Mutations in a minibinder against a Liquorilactobacillus hydrocarbon binding protein

A strand glutamate, with isoleucines close by on either side, places a negative charge amid the nonpolar side chains of this site. The target is the hydrocarbon binding protein from Liquorilactobacillus, possibly a single domain of it, and the binder has 78 residues. All structures and binding effects here are predicted by computation, not measured in a laboratory.

Target sequence: MDVKLFHELLNNNEHTTLFGYALIRDALLPDLIGDNANILYWSGKKLAREFLLTTETDLPLFFKQANWGDLKKIKNDKKQQIFKLDGAIVTQRIKRTPKADFLLEAGFIAETIQNQRGFISETIIKDIDKRKNAVTFLNQLDPNDPIDPNLVPEQEPFHLTDTPQEESEKD

Starting binder sequence: DDFEEELAKEAGKRLRLLKRLFRIFREDDDNPDALESIKERIESLFEEFSSLDDELEEDFDEFIDEVDDELRRVRRRR

Predicted complex (target, then binder):
């Protein structure tokens, strides 16, 4: 897949509707994958190898651009990172879809962190808080187990900030 | 083939990482959602890689059983 074509969408002021997004994410995809929801975790890893984010602050930015929600890192050490995901779209998914999954996001986080830190990484969904409409991800690293250099993606970095965006404060 | 051997080694590394997560959450009582999530990750790896290596398959099976035993223990206390 040529991800450069997606870069032009970052500069586009067009908006997707909540209906259109929900139709694909919460109706069509679950119907296509059936009972094998773990495919979404592997699909998230695949996306992260194609949309290669090289800066740790790019992960929240990508989540915002993809309308996956507001991602915040709430714990960061050499073996573990904890992320909280919330925002309007997360609220709508949790309230409207009782079995809303976040495996795509978990896989994307795991592969992105692995690629950035250079160590084997996995992410689990620690909690889905239906009262606060938030998801907690736990990413586990093994600092003693570097990834095989032959498995490092050769894809060019996907640059979220290459495009001139807001220069308002300058003027 | 050599590609399948590399995948089996990679799956073994990820299984080791999941075992560490299991130890962490086993010590953190009343966390069945996290244990279930770990089981889902193990099952995903098993489905993808189980046919590549008989020793790996046995290691996955043993660990899945260990996680299931802990889930039953935690759920009985509830």
């Amino acid at each position: 897949m040529d991800v450069k074509l997606f870069h032009e969408l970052l500069n586009n002021n067009e908006h997707t509707t909540l209906f259109g997004y929900a139709l694909i994410r919460d109706a069509l995809l679950p119907d296509l994958i059936g009972d094998n929801a773990n495919i979404l975790y592997w699909s998230g890893k695949k996306l992260a190898r194609e949309f290669l984010l090289t800066t740790e602050t790019d992960l929240p930015l990508f989540f915002k651009q993809a309308n996956w929600g507001d991602l915040k890192k709430i714990k960061n050490d050499k073996k573990q990172q904890i992320f909280k995901l919330d925002g309007a779209i997360v609220t709508q998914r949790i309230k409207r879809t009782p079995k809303a999954d976040f495996l795509l996001e978990a896989g994307f986080i795991a592969e992105t962190i692995q690629n950035q830190r250079g160590f084997i990484s996995e992410t689990i969904i620690k909690d889905i808080d239906k009262r606060k409409n938030a998801v907690t991800f736990l990413n586990q690293l093994d600092p003693n187990d570097p990834i095989d250099p032959n498995l490092v993606p050769e894809q060019e970095p996907f640059h979220l900030t290459d495009t001139p965006q807001e220069e308002s404060e300058k003027d | 083939d050599d590609f399948e051997e590399e995948l089996a080694k990679e799956a073994g590394k990820r299984l080791r990482l999941l075992k560490r997560l299991f130890r962490i959450f086993r010590e953190d009582d009343d966390n069945p959602d996290a244990l279930e999530s770990i089981k889902e990750r193990i099952e995903s790896l098993f489905e993808e890689f189980s046919s590549l290596d008989d020793e790996l398959e046995e290691d996955f099976d043993e660990f899945i059983d260990e996680v299931d035993d802990e889930l039953r223990r935690v759920r009985r206390r509830r």

The binder's first helix lies across target I120, E122 and Q140 and reaches toward L151. Its second helix runs past target I124, N38, Y41 and W42. Each design is made from the incumbent, the best design so far, and compared with it. Mutations always refer to binder residues.

1. The first design is R14->L + L45->Q. Binder R14 forms a salt bridge with target E122, hydrogen-bonds to Q114 and the S121 backbone, and packs against I120, though it lies near the positive K45. Binder L45 rests on target W42. In the model, the pair appears to impair binding. No reliable binding arrangement emerges, so new contacts cannot be described. Losing either the arginine's polar bonds or the leucine's nonpolar contact could be responsible. The starting design remains the incumbent.

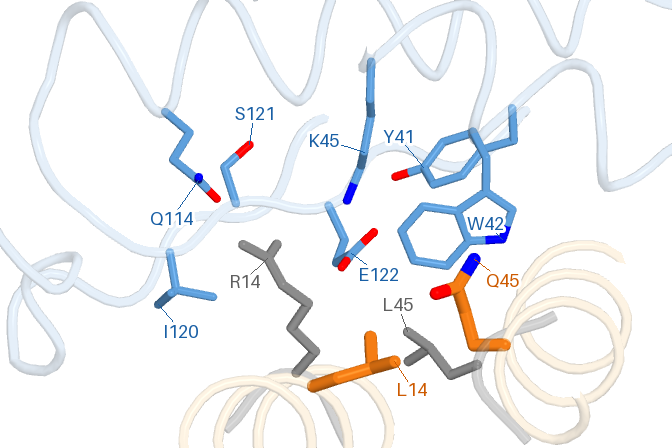
R14->L + L45->Q laid onto the earlier design's pose near target W42, K45, Q114 and E122, with old side chains gray, new ones orange and target residues blue. The close-ups each come from a single predicted structure, whose polar contacts are dashed; a bond that most other predictions lack is treated as absent in the text.

2. E10->Q removes the charge from a first-helix glutamate that lies against target L151. The variant shows essentially unchanged predicted binding and is not kept. The glutamine touches L151 too, which suggests that this contact depends on the side chain's length more than its charge.

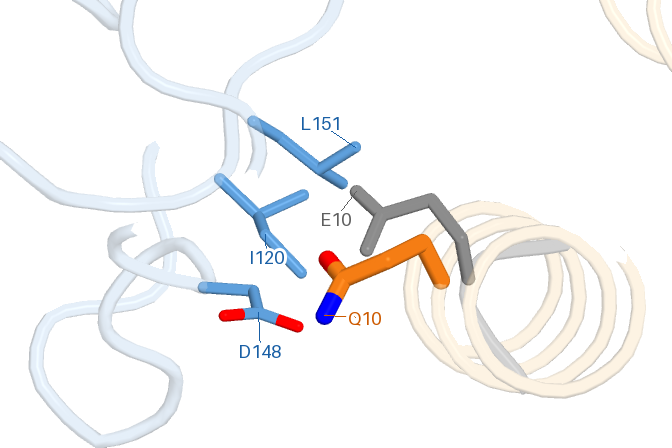
E10->Q with target I120, D148 and L151.

3. L17->H + N31->Q alters a leucine seated among target I120, S121, E122, Q140 and D142, and a loop asparagine that only grazes target K126. The pair is a predicted loss for binding and is dropped. The model cannot place this binder with confidence. The leucine's broad contact makes its replacement the likelier cause, although this design does not separate the mutations.

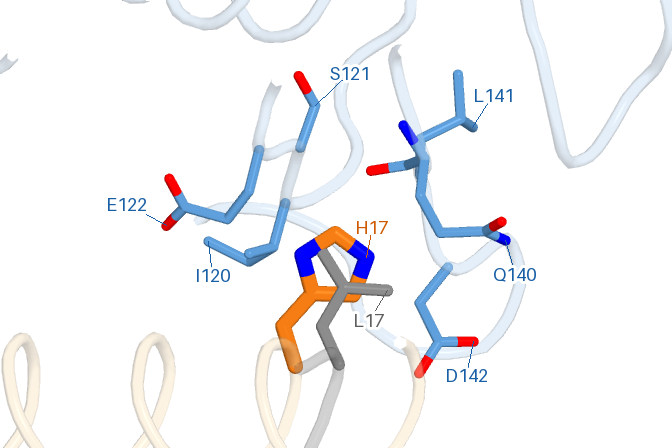
L17->H with target I120, S121, E122, Q140 and D142.

4. R14->H replaces the arginine that pairs with target E122 and lies close to target K45. Binding rises, per the model, and the design becomes the incumbent. H14 packs against target I120 and E122 and hydrogen-bonds to E122. Toward the start of the helix, binder F3 and L7 now meet target L151, and binder E6 bonds to N150. A shorter, mostly neutral histidine plausibly avoids repulsion from K45 while keeping a polar link to E122, which leucine could not offer.

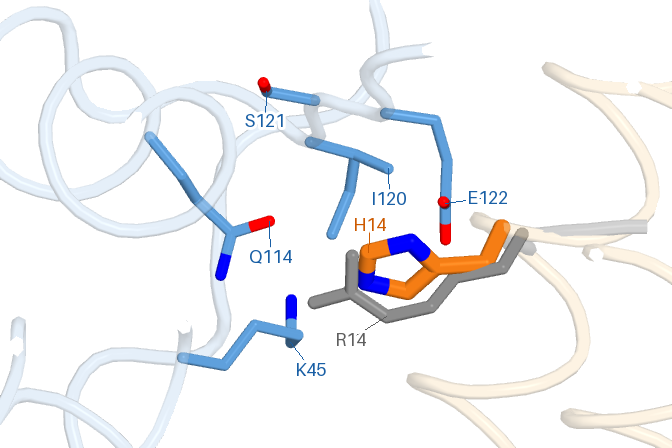
R14->H with target K45, Q114, I120, S121 and E122.

5. E40->I + R41->N changes neighbors on the second helix. Binder E40 scarcely reaches target N38 and L103, while binder R41 hydrogen-bonds to target N38 and lies against Y41. Predicted binding is greatly improved relative to the incumbent, and both mutations are carried forward. I40 packs against target A37, N38 and L103. N41 hydrogen-bonds to target Y41, E122 and the T123 backbone. Binder S37, E43 and S44 gain packing, although L17 loses touch with target L141 and D142. A nonpolar side chain beside a compact amide probably lets the helix sit more snugly, but their separate shares are unknown.

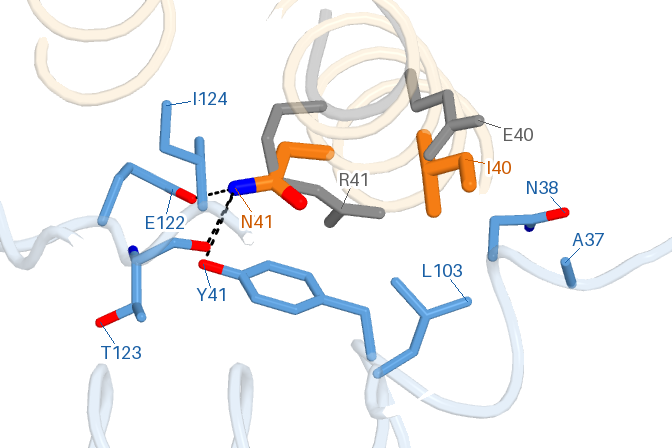
E40->I + R41->N with target A37, N38, Y41, L103, E122 and T123.

6. E43->L puts a nonpolar residue in place of a second-helix glutamate that touches target N38. The mutation is expected to leave binding about as it is, and it is not adopted. The leucine makes the same contact, while binder E10 loses a hydrogen bond to the target D148 backbone. The polar N38 seems to offer little reward for added hydrophobicity here.

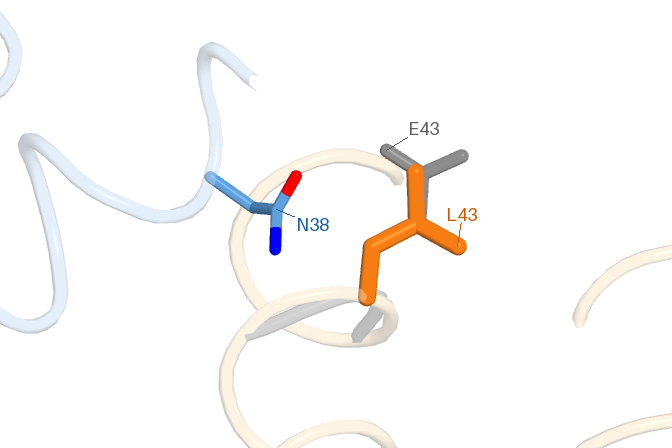
E43->L with target N38.

7. S44->K lengthens and charges a small second-helix residue that sits against target N38 and Y41. As modeled, it appears to impair binding severely, so the serine stays. The lysine touches target N38 and W42 but not Y41. The hydrogen bonds from binder N41 to target E122 and from binder H14 to target Q114 both disappear. Losses on both helices suggest that the long side chain does not fit and shifts the whole binder.

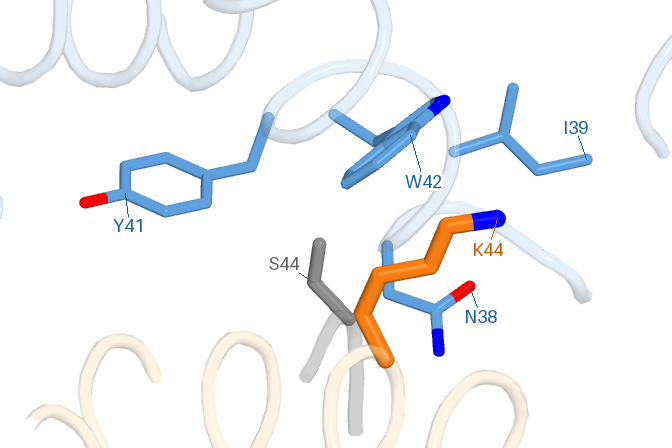
S44->K with target N38, I39, Y41 and W42.

8. L18->A + L21->F shrinks a first-helix leucine that packs against target E122 and enlarges another that packs against Q140. The variant shows sharply reduced predicted binding and is discarded. A18 makes no lasting contact, whereas F21 spreads over target E122, I124, L138 and Q140. Binder H14 loses its bond to target Q114, and binder E10 its bond to the D148 backbone. A gap at position 18 or crowding at 21 may displace the first helix; the ring's wider contact does not rescue the pair.

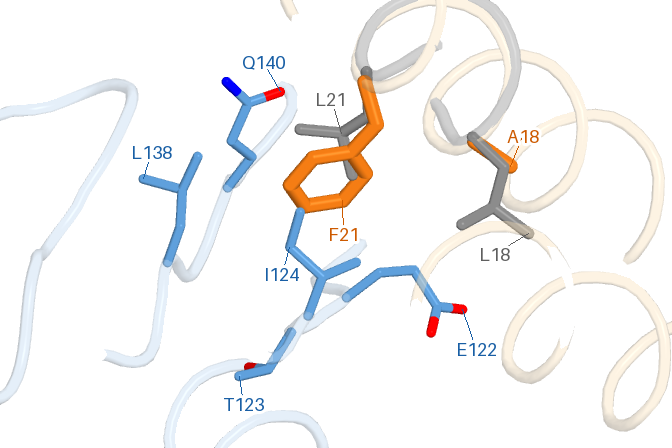
L18->A + L21->F with target E122, I124, L138 and Q140.

9. L17->Q substitutes an amide for the leucine lying on target I120, S121, E122 and Q140. This is a large predicted loss for binding, and the incumbent stands. The glutamine hydrogen-bonds to the backbone of target Q140 and L141 but no longer packs against I120 or S121. Binder I40 also loses target A37, and binder N41 its bond to E122. Burying a polar group costs it its bonds to water, and the new bonds probably fail to make up for that and for the lost leucine packing.

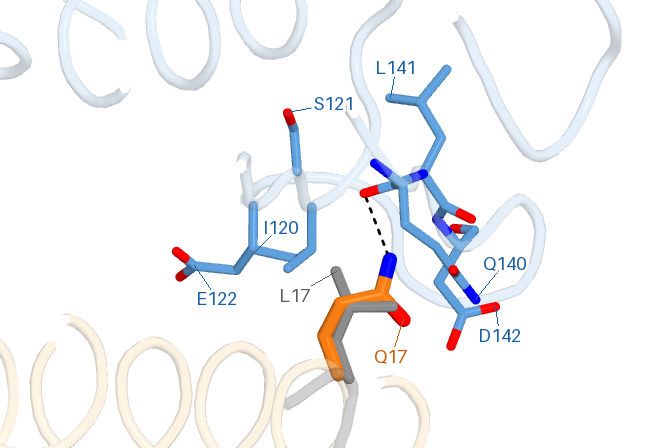
L17->Q with target I120, S121, E122, Q140 and L141.

10. E6->R + E47->M changes a residue on each helix. Binder E6 hydrogen-bonds to target N150 but sits near D148, which is also negative, and binder E47 only brushes target N38. Modeled binding rises, and the pair enters the incumbent. R6 forms a salt bridge with target D148 and packs against N150 and L151, while M47 lies on target I39 and W42. Turning repulsion into attraction and covering a nonpolar patch are both plausible gains, and neither is tested alone.

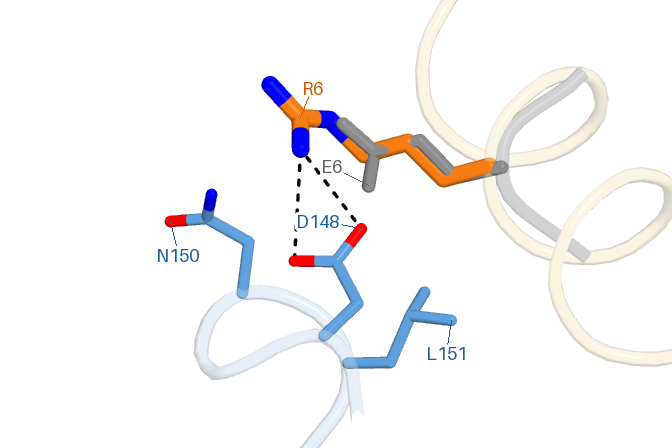
E6->R with target D148, N150 and L151.

11. A34->Q extends a second-helix alanine that makes only glancing contact with target I124, I125 and K126. Predicted binding is comparable to that of the incumbent, which is retained. The glutamine packs against target K126 and hydrogen-bonds to its backbone, and binder D33 is no longer close to the like-charged target D127. These apparent gains may count for little at the edge of the site, where water competes for hydrogen bonds.

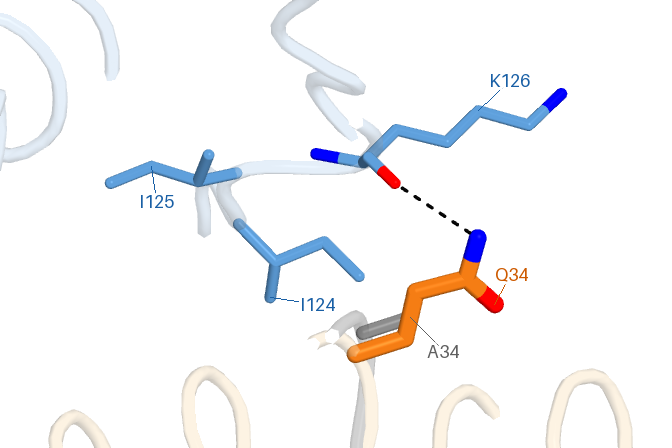
A34->Q with target I124, I125 and K126.

12. L17->H, this time alone, replaces the leucine that contacts target I120, S121, E122 and Q140. It is expected to weaken binding and is not kept. The histidine retains those neighbors, adds target L141 and D142, and hydrogen-bonds to the Q140 backbone. However, binder I40 loses target A37, and binder E48 loses a salt bridge with target R49. As with glutamine, a polar side chain seems to suit this spot less well than leucine, despite the added bond.

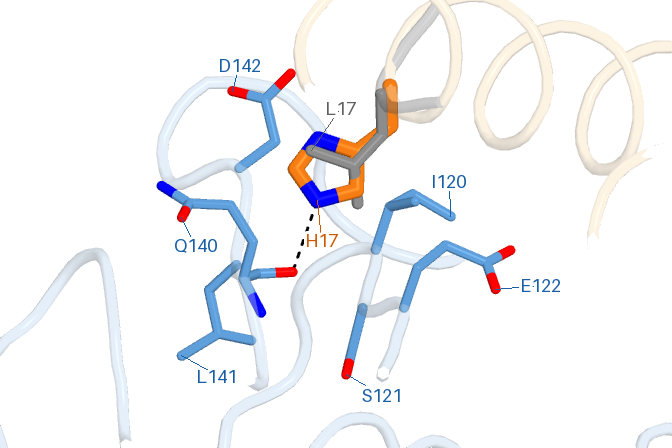
L17->H with target I120, S121, E122, Q140, L141 and D142.

13. E10->Q + R16->K makes conservative changes on the first helix. Binder E10 now packs against target I120 and L151 and bonds to the D148 backbone, and binder R16 forms a salt bridge with target D145. In the model, the pair appears to leave binding unaffected, and neither mutation is retained. Q10 and K16 reproduce these contacts, consistent with position 10 not needing a charge and position 16 accepting either basic residue.

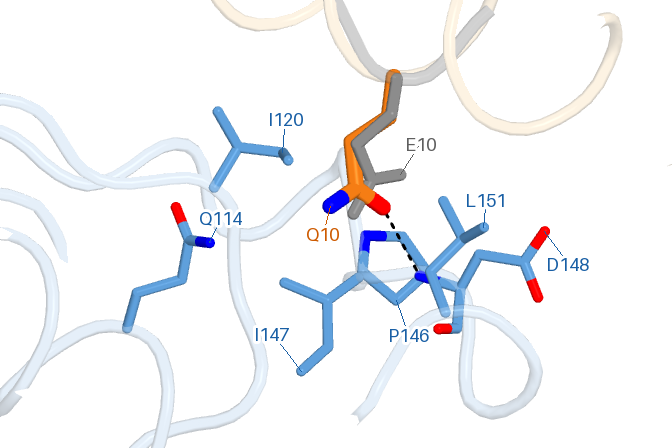
E10->Q with target I120, D148 and L151.

14. F25->K + N41->Y replaces a first-helix phenylalanine resting on target I124, K126 and L138, and the asparagine bonded to target Y41, E122 and T123. The variant shows much poorer predicted binding and is set aside. K25 reaches the backbone of target I125 and K126 but leaves L138. The binder's new tyrosine packs against target Y41, L103 and I124 and bonds to the I125 backbone, giving up the asparagine's hydrogen bonds. Binder S37 loses its packing on target I124 and its bond to I125. A charge on a nonpolar patch, an oversized ring, or both could explain the drop.

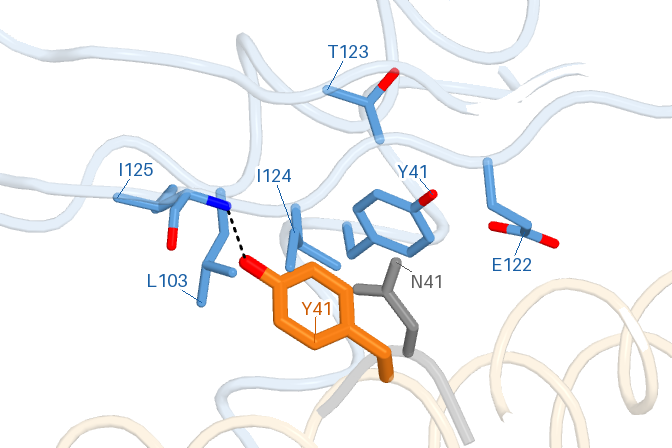
N41->Y with target Y41, L103, E122, T123, I124 and I125.

15. F3->R + R20->K alters a phenylalanine near the start of the first helix that touches target L151, and an arginine with no consistent target contact in the incumbent. The pair is predicted to be neutral for binding and is not carried forward. R3 only skims target N150 and L151, while K20 forms a salt bridge with target D142. A small loss and a small gain may cancel, or both positions may matter little.

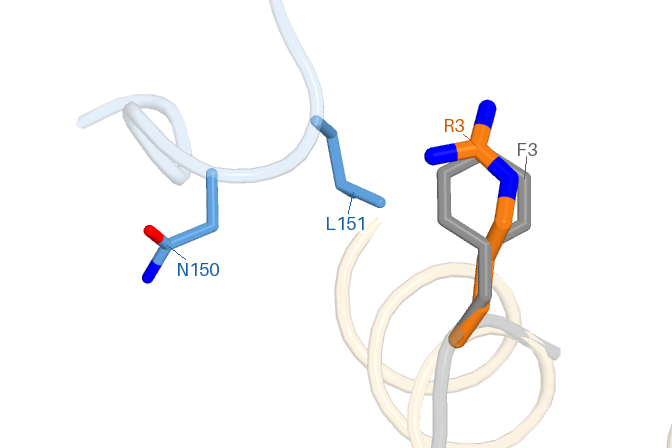
F3->R with target N150 and L151.

16. F3->R + A34->Q combines replacement of the phenylalanine on target L151 with extension of the alanine just within reach of target I124, I125 and K126. Binding holds steady, per the model, as does the incumbent. R3 packs against L151, and Q34 again touches K126 and bonds to its backbone. Binder F25 loses target K126 and binder S37 loses packing on I125, while D33 is relieved of its closeness to target D127. Together with designs 11 and 15, this suggests that positions 3 and 34 are tolerant.

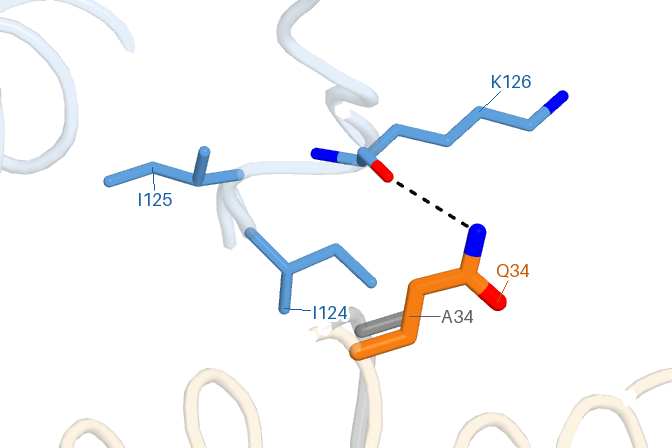
A34->Q with target I124, I125 and K126.

The best design overall is design 10, which carries E6->R + R14->H + E40->I + R41->N + E47->M. Its predicted binding is far better than that of the starting design, and its interface is modeled with confidence.

Final binder sequence: DDFEERLAKEAGKHLRLLKRLFRIFREDDDNPDALESIKINIESLFMEFSSLDDELEEDFDEFIDEVDDELRRVRRRR

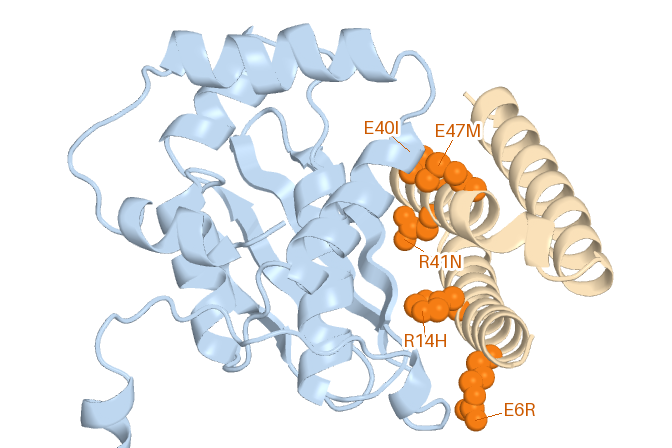
The final complex, with the target pale blue, the binder pale orange and side chains that differ from the start as orange spheres.

On the binder's first helix, the predictions favor leucine at 17, against target I120 and Q140, and histidine at 14, bonded to target E122 and Q114. These are the preferences best supported by single mutations, along with serine over lysine at 44. The best design also retains binder L18, L21 and F25 across the target strands and places a positive residue at 6, opposite target D148.

On the second helix, the predictions favor a nonpolar residue at 40 for target A37 and L103, a compact amide at 41 for target Y41, E122 and T123, and a small residue at 44. Methionine at 47 suits target I39 and W42. Support for positions 6, 18, 21, 25, 40, 41 and 47 comes only from paired mutations. Binder positions 3, 10, 16, 20, 34 and 43 tolerate the substitutions tried.

The changes to avoid, according to the models, are polar residues at 17, a long charged side chain at 44, and the pairs R14->L + L45->Q, L18->A + L21->F and F25->K + N41->Y. Added contacts do not by themselves improve predicted binding. This target appears to want side chains that fit while leaving both helices seated and the hydrogen bonds around its E122 intact.